Interviewer: The target's only phenylalanine sits in the binding site, on a helix it shares with a methionine and a glutamate. The protein is an ArsR/SmtB family transcription factor from Loigolactobacillus zhaoyuanensis.

Its sequence: MTVTQEKLLHALNNRVRLAILEALKSGKKNVTELTDLIDAKQSNISQHLACLRGCGLIQQTRQGKYYYYEIVNTDIIHFLDEMTVVINSLNWTNEQTKVTCQSHMP

The starting minibinder, 92 residues long: GDDDDDDEDDLVIQFIIALALMRAYARARSNGNSGRARFYASLLRQAFARFRRRIRRLRRRRRGGGDDDDDLERLLRALAEAFAHLMRAAAS

This is the structural model for those sequences.
């Protein structure tokens, strides 16, 4: 309820934060797991996790000695799915271009 | 400068967010979820406000010349037309 609309738009408008949210769609993860999935330094990921928590998009829970992060509700996941649909429609040309980047045929 | 890496990444993601908001709004309207539709419409209005600020900045630079400004302006105009279409549908 307290997430402002401006903070929501800000939180989504970053490639690393979107990568974190995409990784969390499949379930909660700790920082080590996120660092393995995302090509960024752990300190950078930790900073973005703090931003996502402060904007109200993810929550932190402790399990054993590790802190895990997860998306707070399914409405966020559904909106990420809408973004994925848009990205795929735009990336269709990019996927075709990447396939043709293997420029040599025998 | 104002169109450095930050501007390009910001604009691409802004565009994706705006399109996703349009899709989410249309779905909420189709499902009769008026509260959710109002929420997405409010977010979309704010996303367009961010685009409008970017357009004003680009129009000042266009007088100095640049082909990227023409393509971006064309894209932003298309988004504004799509938004206006959605808002007219919401009024009916």
């Amino acid at each position: 309820m307290t997430v402002t609309q401006e903070k929501l738009l800000h939180a989504l408008n970053n490639r690393v934060r979107l990568a974190i949210l995409e990784a969390l769609k499949s379930g909660k993860k700790n920082v080590t797991e996120l660092t393995d999935l995302i090509d960024a330094k752990q300190s950078n990921i930790s900073q973005h996790l703090a931003c996502l928590r402060g904007c109200g998009l993810i929550q932190q829970t402790r399990q054993g000695k590790y802190y895990y992060y997860e998306i707070v509700n399914t409405d966020i996941i559904h909106f990420l799915d809408e973004m994925t649909v848009v990205i795929n429609s735009l990336n269709w040309t990019n996927e075709q271009t990447k396939v043709t980047c293997q420029s040599h045929m025998p | 400068g104002d169109d450095d890496d930050d501007d390009e990444d910001d604009l691409v993601i802004q565009f994706i967010i705006a399109l996703a908001l349009m899709r989410a709004y249309a779905r909420a309207r189709s499902n009769g979820n008026s509260g959710r539709a109002r929420f997405y419409a409010s977010l979309l209005r704010q996303a367009f406000a961010r685009f409008r600020r970017r357009i004003r900045r680009l129009r000042r630079r266009r007088r100095g010349g640049g082909d990227d400004d023409d393509d971006l302006e064309r894209l932003l105009r298309a988004l504004a037309e799509a938004f206006a279409h959605l808002m007219r549908a919401a009024a009916s």

How do they meet?

Designer: The binder's first helix lays I13, I16, I17, A20 and L21 across the target, from the N13 loop to F79 and M83. Binder R23 and R27 pair with target E82, and the second helix meets target Q5. Every structure and outcome here is computed, with no experimental check.

Interviewer: Each step builds on the best design so far. What's the effect of I17Y/S42Y on binding?

Designer: Strongly negative, in the prediction. Binder I17 rests against target L12, N13 and M83, and S42 hydrogen-bonds to target Q5. Tyrosine may be too bulky at either spot, but the variant cannot be placed reliably.

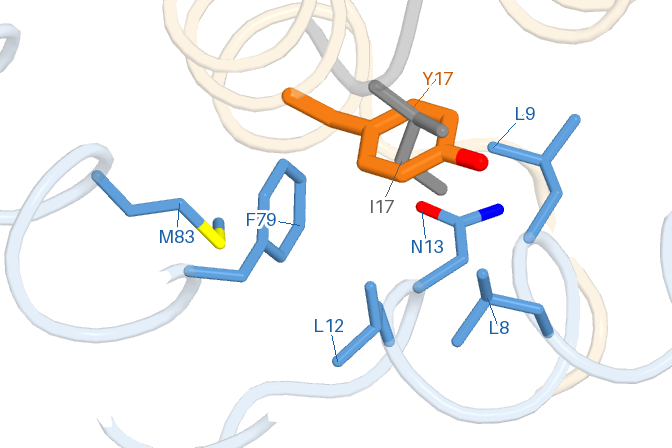
Binder I17Y, old side chain gray and new orange, with target residues including L12, N13 and M83 in blue. Dashes in these pictures mark polar contacts in a single prediction; some don't hold up in repeat predictions, and the text doesn't count them.

Interviewer: How does L21R/S42P alter recognition of the target?

Designer: Predicted recognition worsens sharply, leaving no dependable arrangement. Arginine puts a charge where leucine meets target F79, and proline may disrupt the binder's second helix. Either could be responsible.

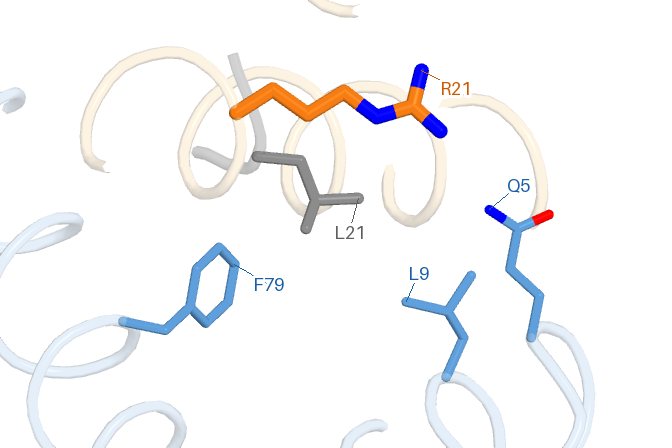
Binder L21R with target Q5, L9 and F79.

Interviewer: Does V12W/A20Y/Q46T bind more tightly or more loosely?

Designer: More loosely, as modelled. Binder A20 nestles among target F79, E82 and M83. Tyrosine loses M83, and binder R27 loses its salt bridge to E82, which suggests crowding. However, W12 also grazes target W92, and T46 trades target Q5 for E6 and L9, so the cause isn't isolated.

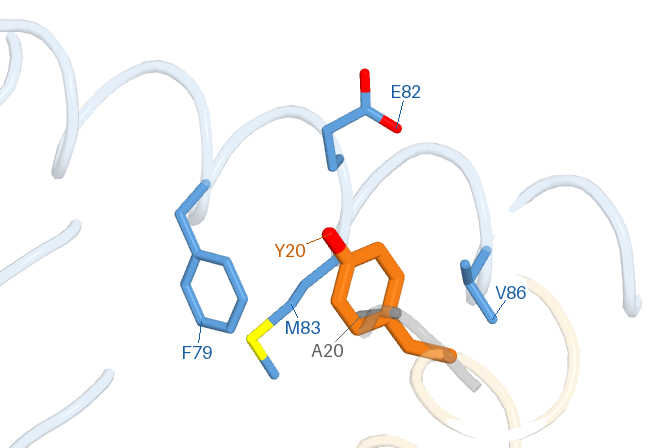
Binder A20Y with target F79, E82, M83 and V86.

Interviewer: Is I16M/R36N a stronger binder?

Designer: No, it's predicted to be weaker. Binder I16 covers target M83, V86 and I87, whereas methionine meets I87, L90 and W92, perhaps reaching past the patch that isoleucine fills. R36N also removes a faint contact with target D75.

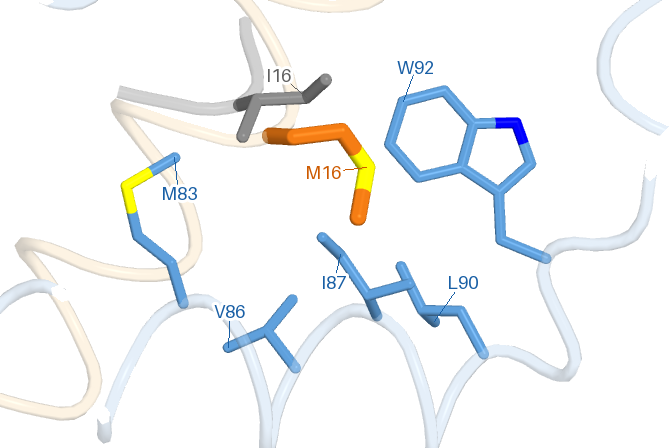
Binder I16M with target M83, V86, I87, L90 and W92.

Interviewer: What does Q14A do to binding?

Designer: The predicted effect is positive, so it carries forward. Glutamine and alanine both only brush target N13. Elsewhere, binder R50 gains a salt bridge to target E6, but the local contacts don't explain the improvement.

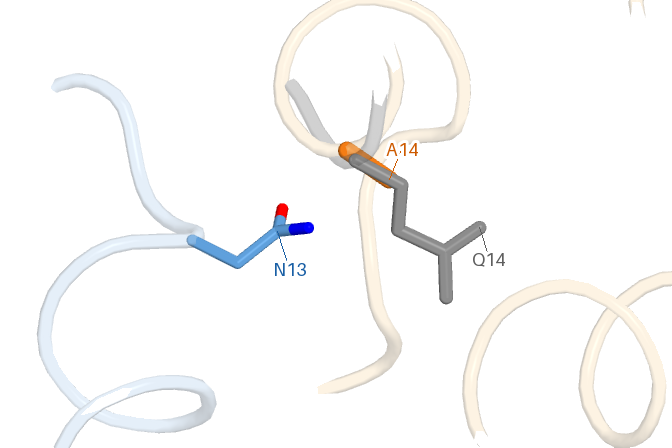
Binder Q14A with target N13.

Interviewer: How does L21H change recognition?

Designer: It's expected to worsen greatly, with no trustworthy placement. Since this substitution comes alone, it suggests that target F79 needs a nonpolar partner, which also fits the earlier arginine result.

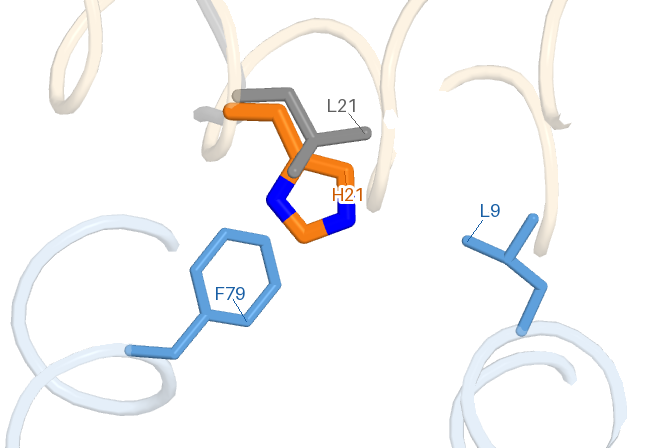
Binder L21H, overlaid on the earlier design's pose, with target L9 and F79.

Interviewer: Is binding tighter or looser with D7Y/D9M/I17V?

Designer: Looser, by prediction, and the binder shifts. Valine keeps target M83 but loses L12 and N13, so isoleucine's extra length may matter. Replacing the aspartates also removes D7's hydrogen bond to target H10 and D9's contact with target N13.

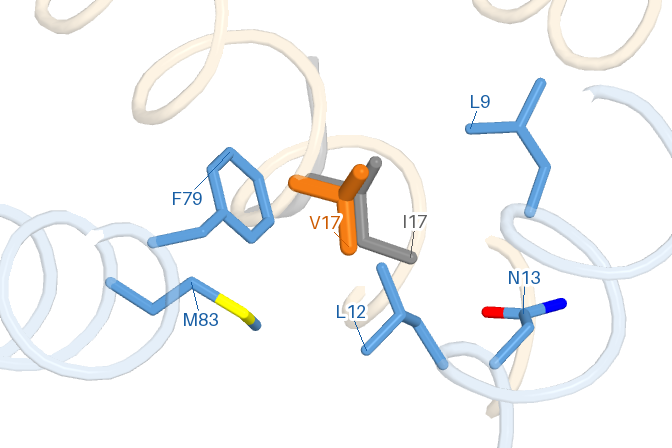
Binder I17V with target residues including L12, N13 and M83.

Interviewer: Does D9E/R50Q make a stronger binder?

Designer: Yes, stronger as computed, and both substitutions stay. Binder D9 lies against target N13, while the longer glutamate forms a salt bridge with target R15. Q50 keeps target L9 but gives up H10 and the E6 bridge. The new charge pair may outweigh that loss.

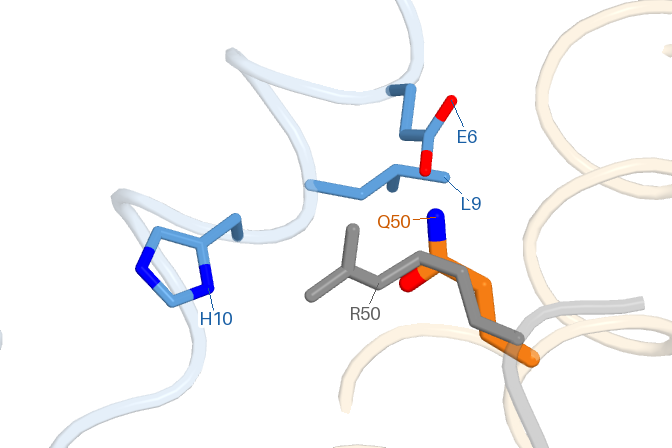
Binder R50Q with target E6, L9 and H10.

Interviewer: What's the effect of L44T/Q46T/D71Q?

Designer: Positive, in the prediction, and all three are kept. T46 preserves glutamine's hydrogen bond to target Q5 and adds packing against M1 and L9, as suits a side chain with both hydroxyl and methyl groups. Binder positions 44 and 71 make no lasting contact. T46 plausibly helps, though it's never tested alone, and its earlier setback may reflect the accompanying substitutions.

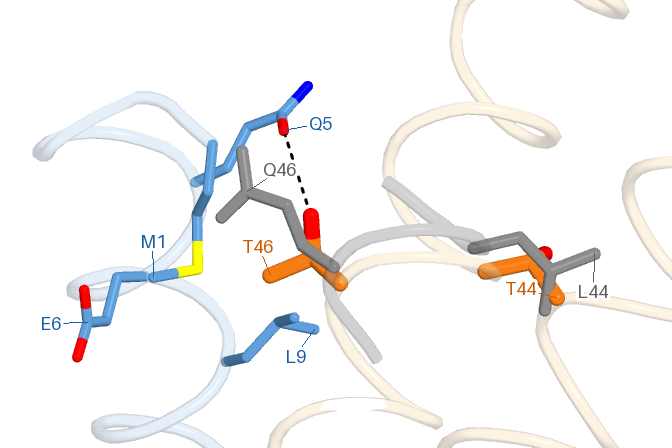
Binder Q46T and L44T with target M1, Q5, E6 and L9.

Interviewer: Does V12I alter recognition?

Designer: Predicted recognition is essentially unchanged, so valine stays. Valine skims target W92 and T97, and isoleucine skims W92, T100 and C101, probably too lightly to matter.

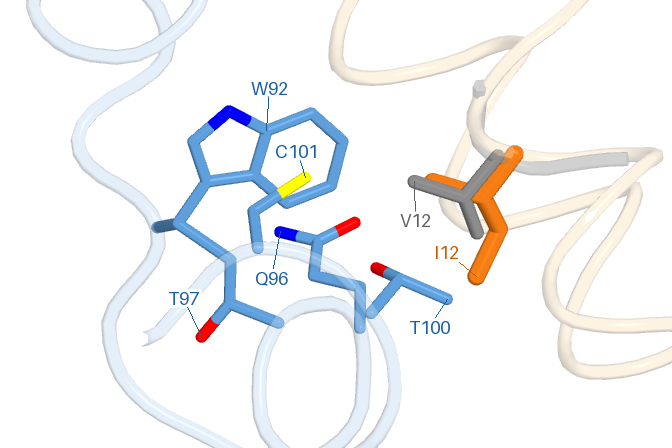
Binder V12I with target residues including W92, T97, T100 and C101.

Interviewer: And is V12I/A78Q tighter or looser?

Designer: Neither; it's expected to bind about as well, and isn't adopted. I12 has no persistent target contact here, and binder position 78 has none before or after.

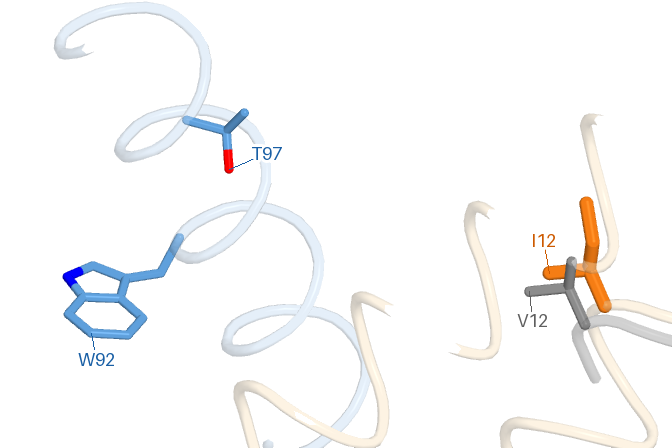
Binder V12I with target W92 and T97.

Interviewer: Is the Q71N variant stronger?

Designer: No, modelled binding is about the same, and Q71 remains. Neither amide engages the target steadily from this spot on the third helix.

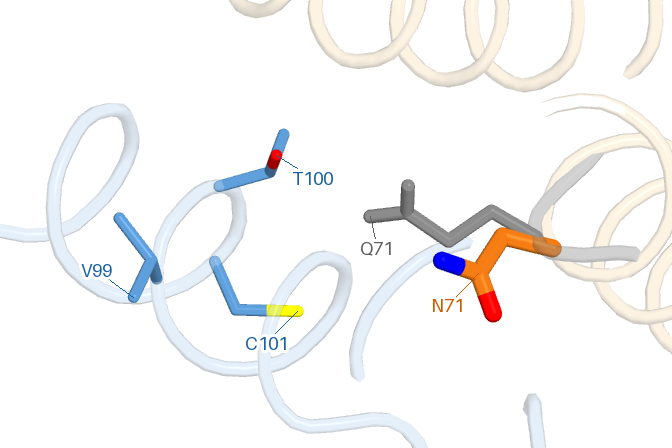
Binder Q71N with target V99, T100 and C101.

Interviewer: What effect does A20R/Q71Y have?

Designer: A very negative predicted one, with no convincing docking arrangement. Binder position 71 lacks stable contacts, so the likelier cause is a long, charged arginine in alanine's snug space by target F79, E82 and M83.

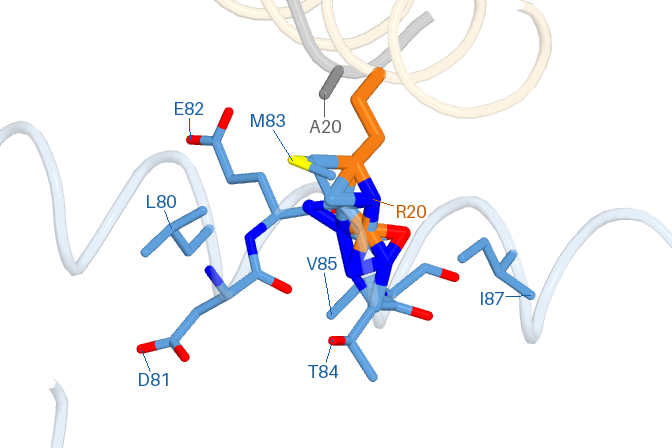
Binder A20R with target residues including E82 and M83.

Interviewer: What happens to recognition with A47Y/Q50I/Q71A?

Designer: It's predicted to worsen substantially. Binder A47 only grazes target L9, while tyrosine presses against it and hydrogen-bonds to target N13. Position 50 leaves L9, putting nonpolar isoleucine against the target's charged E6, and position 71 stays uninvolved. That mismatch may contribute, and added contacts evidently don't guarantee improvement.

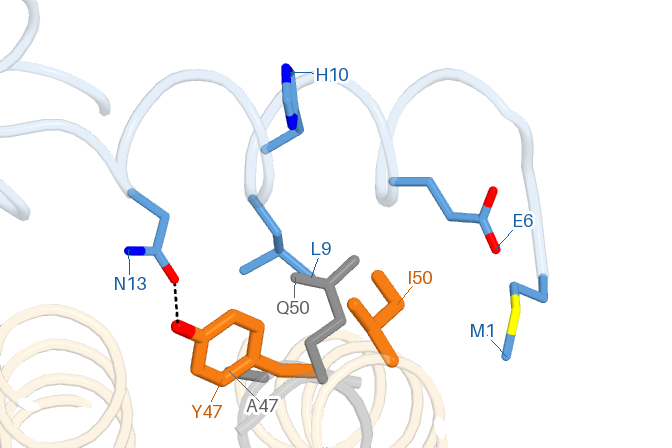
Binder Q50I and A47Y with target residues including E6, L9 and N13.

Interviewer: Does I13F/R23L/R53Q hold the target more tightly or more loosely?

Designer: Far more loosely, as modelled. F13 keeps isoleucine's target partners, N13, N14, R15 and L18, but the binder shifts and D10 loses its backbone hydrogen bond to N13. Leucine cannot keep R23's salt bridge to target E82, and Q53 loses a glancing contact with target E6. Both the added bulk and the lost charge could matter.

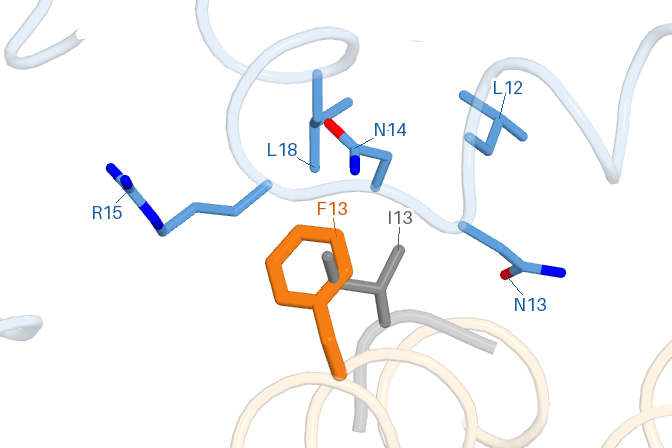
Binder I13F with target L12, N13, N14, R15 and L18.

Interviewer: Is A20Y/Q71T/R74Y a stronger binder?

Designer: No, it's predicted to be much weaker, and its placement is uncertain. Binder positions 71 and 74 have no regular target partners beforehand, which again suggests too little room at position 20, against target F79 and M83.

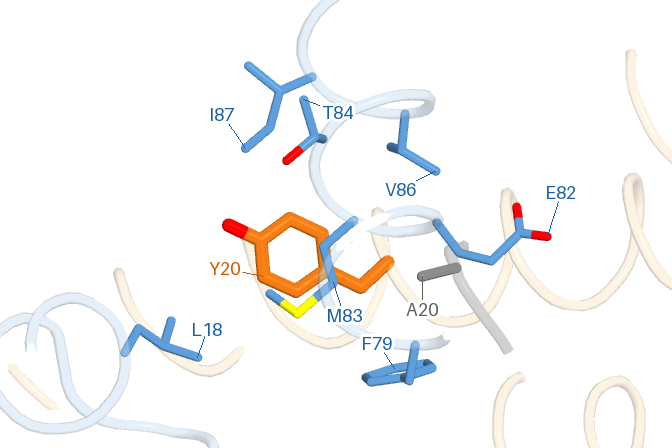
Binder A20Y, overlaid on the earlier design's pose, with target residues including F79, E82 and M83.

Interviewer: How does I13K/S42V affect binding?

Designer: Very negatively, as computed. Lysine keeps target N13 but loses N14, R15 and L18, perhaps repelled by R15. Valine also lacks the hydroxyl for serine's hydrogen bond to target Q5, so either substitution could be costly.

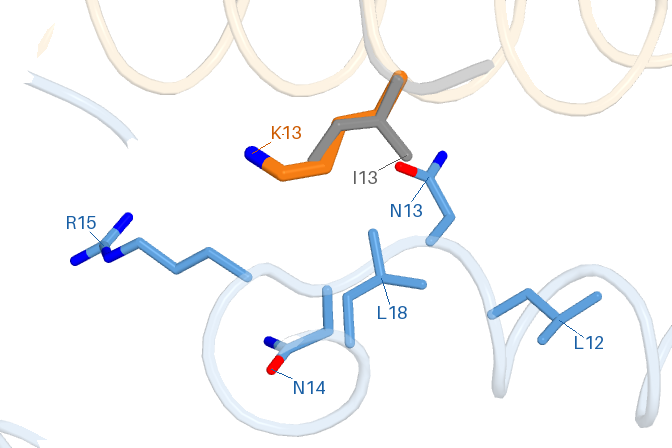
Binder I13K with target L12, N13, N14, R15 and L18.

Interviewer: Which design comes out best overall?

Designer: The one carrying D9E/Q14A/L44T/Q46T/R50Q/D71Q. Its predicted binding is far better than the starting design's, and its interface is modelled with confidence.

Its sequence: GDDDDDDEEDLVIAFIIALALMRAYARARSNGNSGRARFYASLTRTAFAQFRRRIRRLRRRRRGGGDDDDQLERLLRALAEAFAHLMRAAAS

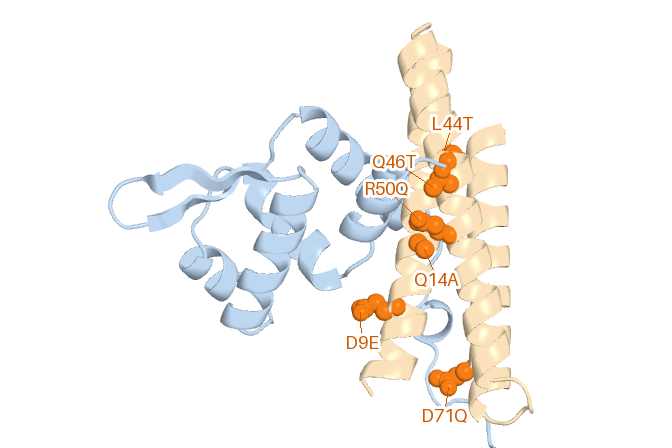
The whole final complex, target pale blue and binder pale orange, with side chains that differ from the start as orange spheres.

Interviewer: What does this target want from a binder?

Designer: The predictions favor a closely fitted nonpolar face on the first helix: I13 against target N13 through R15 and L18, I16 and I17 around target M83, and a small A20 with L21 against target F79. Around that face, they favor complementary charges, with binder E9 facing target R15, R23 and R27 facing E82, and R36 facing D75. On the second helix, the small hydroxyl-bearing S42 and T46 suit target Q5. Alanine is also preferred to glutamine at binder position 14.

They argue against bulk at binder position 20, polar or charged residues at 21, and replacing the isoleucines or R23. Most of those warnings are inferred from combined substitutions, so the firmest is to keep leucine, rather than histidine, against target F79.